# Mutating a helical minibinder against an Agathobacter phosphatase

The target is a phosphatase from Agathobacter, possibly just one domain of it, and the binder is a 67-residue miniprotein with three helices. Nothing here was made or assayed, so all structures and effects on binding are predictions.

Target sequence: MQAMFIDVDGTLSSPCYKVNGKFQIGMSDVQWADYCSKHGEDTYEWCRPVMQVKEYAMKAKEKGTKLYVLTTSGTKIETAAKRRFLDRYYAGMFDDIYAVEHDDDKVRFILKKAAELGIEPSDCELVEDTYRILLQTVTEGIKSTHITTILTGGCER

Starting binder: GPKASFDKYLGLHQANTSLKFKSKMTKALLSFVVIVDNADSEAELDEIEEAFVERADEIVAEHLASQ

Helix 2 of the binder makes most of the initial contact. Its L30 sits among the target's G10, S14, V50, I147 and L151, its K27 forms a salt bridge with target D129, and its V36 lies against target C155 and R157. On either side, F6 of helix 1 rests on target G154 and C155, and R55 of helix 3 reaches target I25.

Each step mutates the running best, initially this design, and is compared with it. Mutations are always in the binder.

## Step 1: V34->D + A39->K

V34, on helix 2, contacts target S14, R48 and V50, while A39, in the following loop, makes a backbone hydrogen bond to target R157. The calculation has no real preference between the double mutant and the starting design, which stays. The mutant's pose is too uncertain to tell what either new charge does.

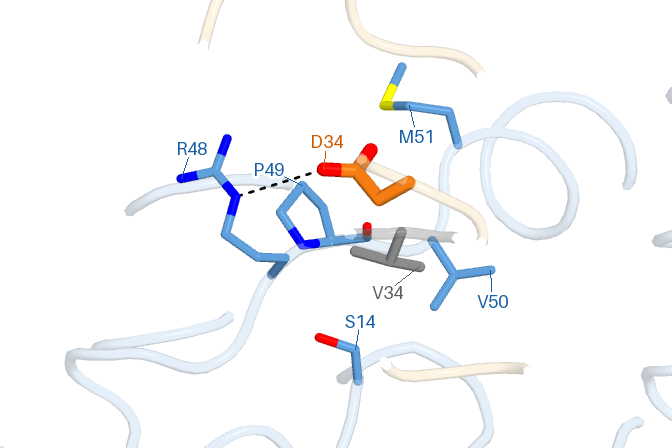
V34->D beside target S14, R48, P49, V50 and M51, with the old side chain in gray, the new one in orange and target residues in blue. Throughout, dashed lines are the polar contacts of just the one model drawn; a bond that most other predictions lack is treated as absent in the text.

## Step 2: H63->N

H63 lies late in helix 3 and has no consistent contact with the target. Asparagine is neither favored nor disfavored, and the starting design is kept. The new residue also stays clear of the target, which probably explains the indifference despite small contact changes elsewhere.

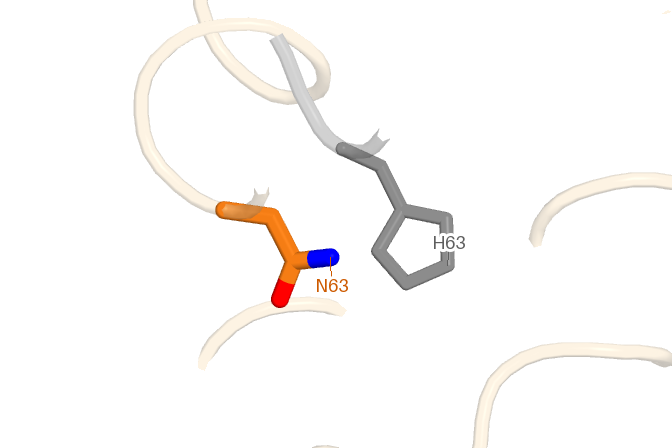
H63->N, with no target residue near enough to draw.

## Step 3: K22->E

K22, on helix 2, lies against target Y131. The calculation disfavors reversing its charge, so the mutation is dropped. No reliable pose emerges for the mutant. One possible reason is that lysine's long aliphatic stem and positive tip suit an aromatic ring better than a carboxylate does.

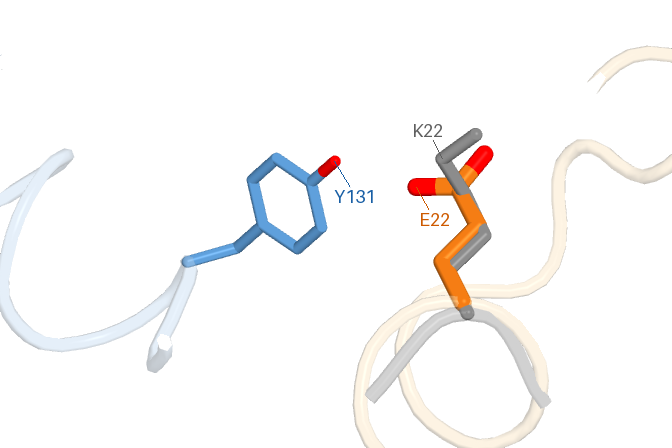
K22->E next to target Y131.

## Step 4: F52->G

F52, on helix 3, only grazes target I25. Glycine is strongly favored by the calculation, and this mutant becomes the running best.

G52 is just as marginal a contact, and the differences appear elsewhere. Binder F6 gains target L151, D37 hydrogen-bonds to target Y89, and D40 forms a salt bridge with target R48. Meanwhile, binder V34 leaves target S14 and V50. Glycine usually destabilizes helices, and the local contacts do not explain the gain. It may come from a resettling of the interface.

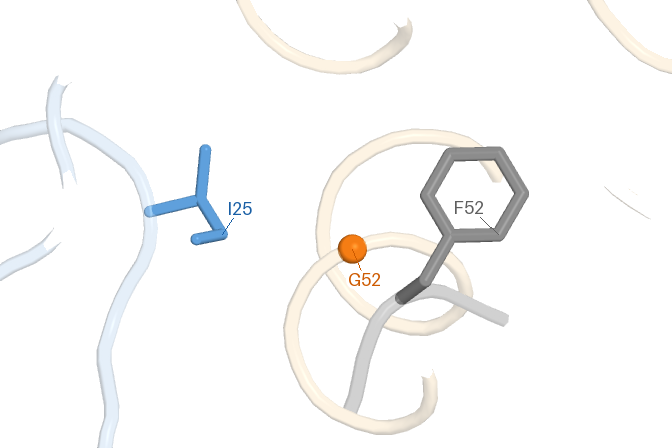
F52->G near target I25.

## Step 5: A51->V

In the running best, A51 of helix 3 touches target F23 and I25. Valine makes little difference to the calculation and is not kept. It meets the same residues, and binder E47 gains a hydrogen bond to the backbone of target F23. Alanine may already supply what this nonpolar spot needs.

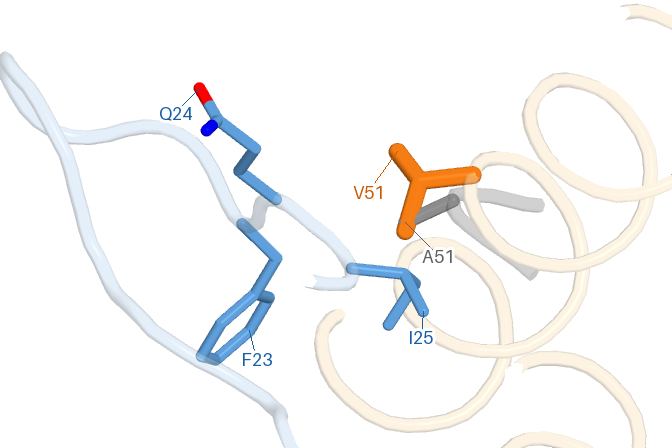
A51->V with target F23, Q24 and I25.

## Step 6: I35->Y

I35, on helix 2, now sits against target P49, V50 and M51. The calculation favors tyrosine, which joins G52 in the running best.

Y35 keeps only M51 of those partners. Elsewhere, binder L10 gains target T148, and binder D37 loses its hydrogen bond to target Y89. An aromatic ring can pair well with methionine, but these contacts do not clearly account for the improvement.

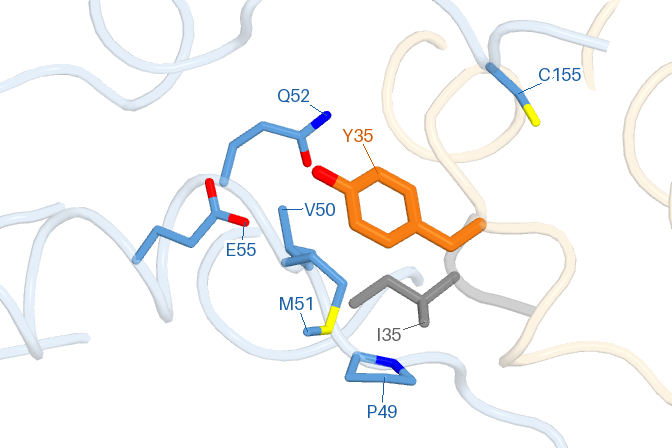
I35->Y with target P49, V50, M51, Q52, E55 and C155.

## Step 7: T26->K + F32->I

Both positions are on helix 2, where T26 nestles against target D129, H146 and I147, and F32 brushes target G154 and C155. The pair is strongly disfavored and is discarded.

K26 forms a salt bridge and a hydrogen bond with target D129 but leaves H146 and I147, while I32 has no lasting contact. Binder L10 and H13 also lose their packing against target T148 and Y131. The new salt bridge may not repay the lost packing, though neither mutation can be blamed alone.

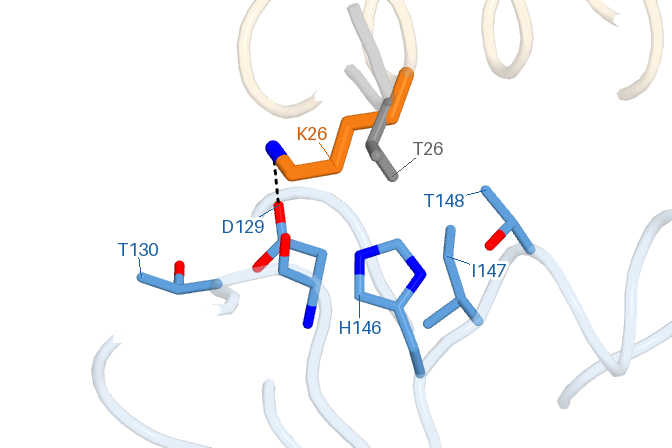
T26->K with target D129, T130, H146, I147 and T148.

## Step 8: K3->Y

K3, at the start of helix 1, makes glancing contact with target C155. Tyrosine is disfavored by the calculation, so lysine stays. Y3 finds no stable partner, and binder P2 and D46 lose their contacts with target R157, as does binder L10 with target T148. A flexible, positive side chain may suit the target's acidic E156 neighborhood better than a ring.

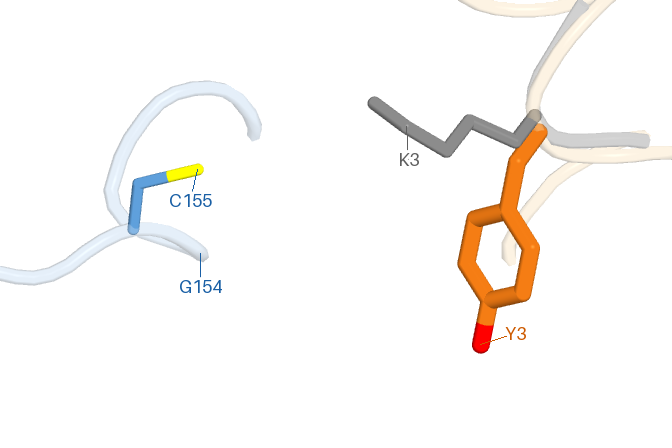
K3->Y near target G154 and C155.

## Step 9: A39->M

In the running best, loop residue A39 has no regular target contact. With methionine, the calculation is essentially unchanged, and alanine is retained. M39 does not engage the target either, so its extra nonpolar surface appears to go unused.

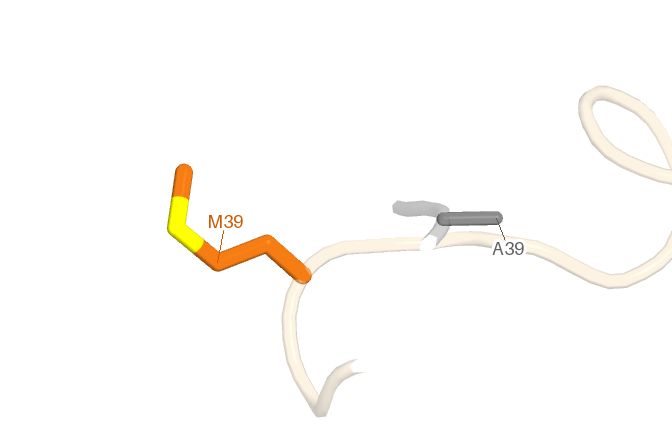
A39->M, with the old binder overlaid on the new pose and no target residue within drawing range.

## Step 10: Y35->H

Y35 currently rests on target M51. Histidine comes out about level with it, and the running best is unchanged. H35 meets target C16 and R48 instead. Binder V34 regains target S14, while binder H13 loses a hydrogen bond to target Y131. Gains and losses seem to offset each other.

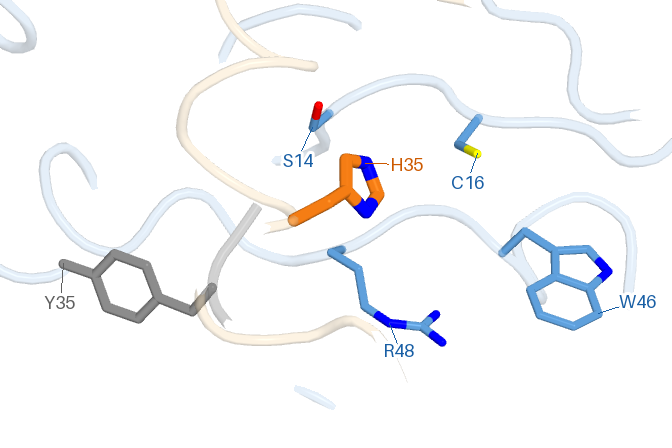
Y35->H with target S14, C16, W46 and R48, the old binder overlaid on the new pose.

## Step 11: L30->Y + Y35->F

L30 occupies the pocket formed by target G10, S14, V50, I147 and L151, and Y35 lies on target M51. The calculation strongly disfavors this combination, and it is set aside.

Y30 keeps leucine's partners, adds target P15 and hydrogen-bonds to the backbone of target G10 and T11. F35 touches target M51 and C155, and binder H13 loses its packing with target Y131. Added contacts clearly need not improve predicted binding. Tyrosine may crowd a pocket suited to leucine, although the change at position 35 could also contribute.

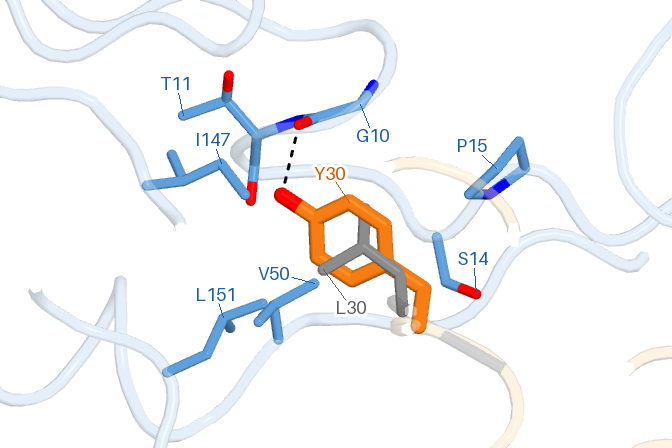
L30->Y among target G10, T11, S14, P15, V50, I147 and L151.

## Step 12: V34->A

V34 now leans on target R48. Trimming it to alanine is neither favored nor disfavored, and valine remains. A34 only skims target S14, R48 and P49, while neighboring binder Y35 picks up target S14 and C16. Together with step 1, this suggests that valine is not essential here.

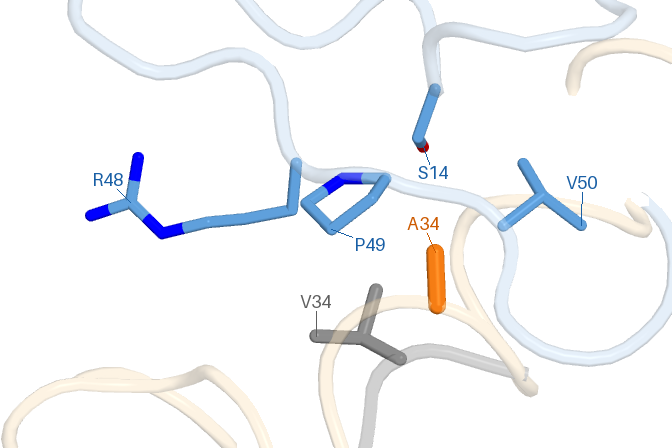
V34->A beside target S14, R48, P49 and V50.

## Step 13: S18->D + G52->F

S18, in the loop before helix 2, has no persistent target contact, and G52 only just reaches target I25. The calculation favors the pair, and both mutations enter the running best alongside Y35.

The pose shifts. D18 stays off the target, but the restored F52 now sits firmly against target I25. Binder K3 gains a backbone-to-backbone hydrogen bond with target C155 and a salt bridge with target E156, while binder L10 leaves target T148.

Aspartate can stabilize the start of a helix, and phenylalanine suits both a helix and a nonpolar partner, but their contributions cannot be separated. Since removing F52 was favored in step 4, its value probably depends on the surrounding sequence and pose.

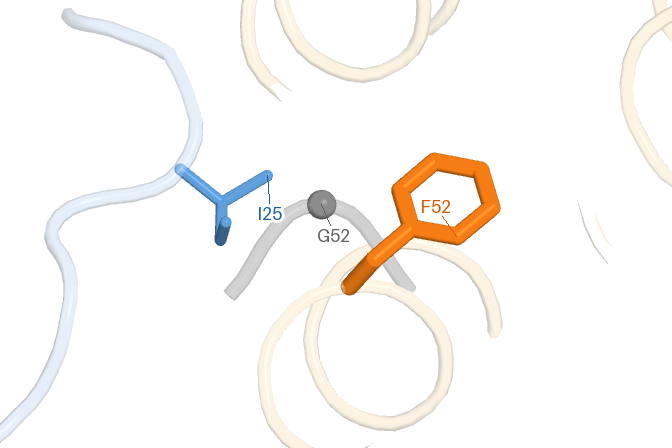
G52->F next to target I25.

## Step 14: F6->H

F6 covers target L151, G154 and C155. Histidine is heavily disfavored by the calculation and is not adopted. H6 has no stable contact, the binder moves, and its K3 loses its links to target C155 and E156. A large nonpolar ring likely holds helix 1 on this patch in a way that a smaller, polar ring cannot.

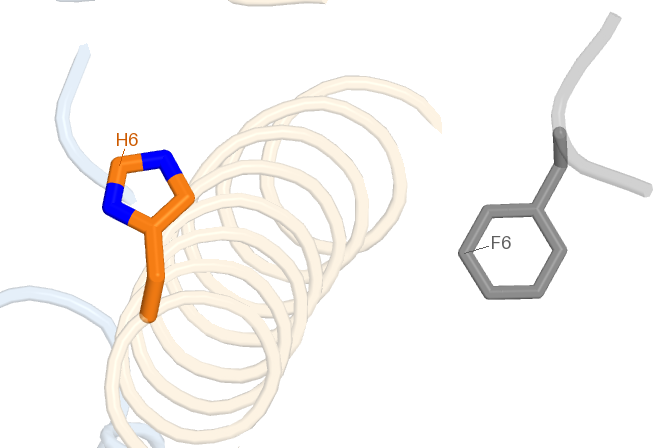
F6->H, with the old binder superposed on the new pose and no target residue close enough to show.

## Step 15: F6->E + T26->Y

F6 again starts on target L151, G154 and C155, and T26 contacts target H146, I147 and T148. This double mutant is strongly disfavored, leaving the running best in place.

Y26 reaches target D129, I147, T148 and L151, but E6 finds no partner. The pose shifts, and binder K3 again loses its hold. The resemblance to step 14 suggests that losing phenylalanine could be enough, so the effect of Y26 itself remains unknown.

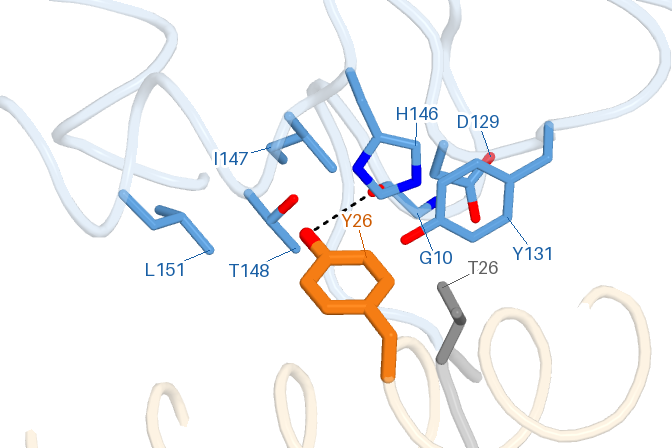
T26->Y with target G10, D129, Y131, H146, I147, T148 and L151.

## Step 16: Y35->M

In the current pose, Y35 lies against target C16, F23, Q24 and I25 and hydrogen-bonds to the backbone of target Y17 and Q24. The calculation barely distinguishes methionine from it, and tyrosine is kept. M35 still covers C16, F23 and I25 without those hydrogen bonds, suggesting that packing matters more here than the hydroxyl.

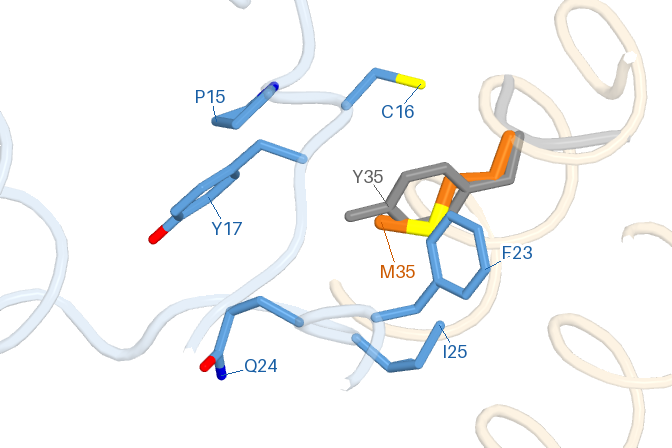
Y35->M with target P15, C16, Y17, F23, Q24 and I25.

## Step 17: D37->L

D37, near the end of helix 2, hydrogen-bonds to target Q52. The calculation strongly disfavors leucine, so aspartate stays. L37 makes no lasting contact, the pose changes, and binder K3 separates from target C155 and E156. This edge may need a polar or acidic side chain. The hydrogen bond alone is an incomplete explanation, since it also disappears in step 16 at no apparent cost.

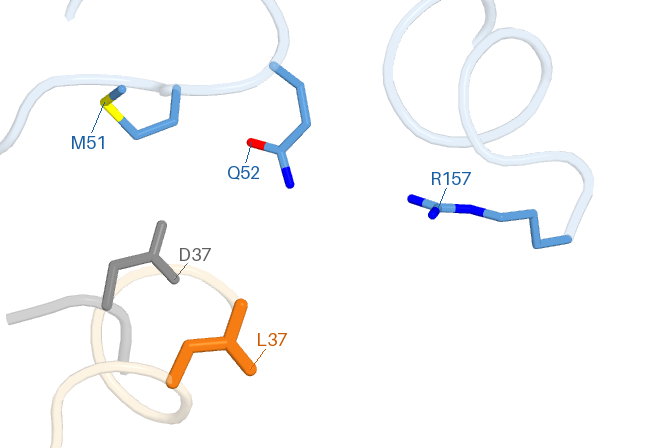
D37->L near target M51, Q52 and R157.

## Step 18: Y35->L + R55->Q

Y35 lies along target C16 and F23 to I25, with its hydrogen bonds to the target's backbone, and R55 of helix 3 touches target I25. The pair is about even with the running best and is not carried forward. L35 keeps C16 and F23, and Q55 still meets I25. The remaining packing appears sufficient, even though binder S31 and D37 lose hydrogen bonds to target Q24 and Q52.

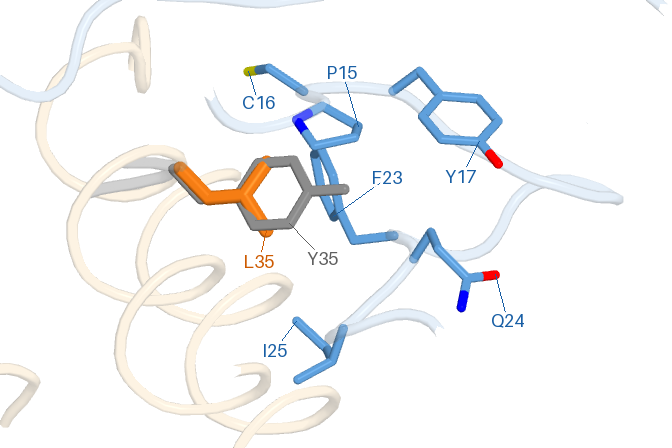
Y35->L with target P15, C16, Y17, F23, Q24 and I25.

## The final design

The best design overall comes from step 13. It differs from the start only by S18->D + I35->Y, because position 52 has returned to phenylalanine. The calculation strongly favors it over the starting design, and its interface is predicted with confidence.

Final binder: GPKASFDKYLGLHQANTDLKFKSKMTKALLSFVVYVDNADSEAELDEIEEAFVERADEIVAEHLASQ

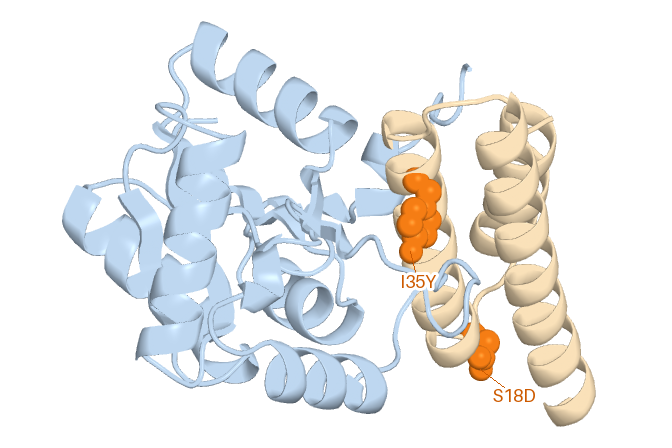
The final complex, with the target in pale blue, the binder in pale orange and side chains that differ from the start as orange spheres.

## What this target wants

The predictions favor a binder whose helix 2 runs across the site, supported by both flanking helices. At its center, L30 fills the pocket of target G10, S14, V50, I147 and L151, and compact T26 sits by target H146 to T148. Larger residues at either position are strongly disfavored, though only ever examined alongside a second mutation.

On helix 1, the predictions favor nonpolar F6 against target L151, G154 and C155, and lysine at position 3 near target E156. They also prefer lysine to glutamate at position 22, beside target Y131, and aspartate to leucine at position 37, near target Q52.

The target's F23 and I25 offer a nonpolar surface for binder Y35 and helix 3. Tyrosine is favored over isoleucine at position 35, but histidine, methionine and leucine (the last with Q55) do about as well as tyrosine. D18 and F52 are favored as a pair, while positions 34, 39, 51 and 63 tolerate the changes tried.

Above all, the predictions argue against making position 6 polar, making position 37 hydrophobic, or accepting a mutation merely because it adds hydrogen bonds or a salt bridge.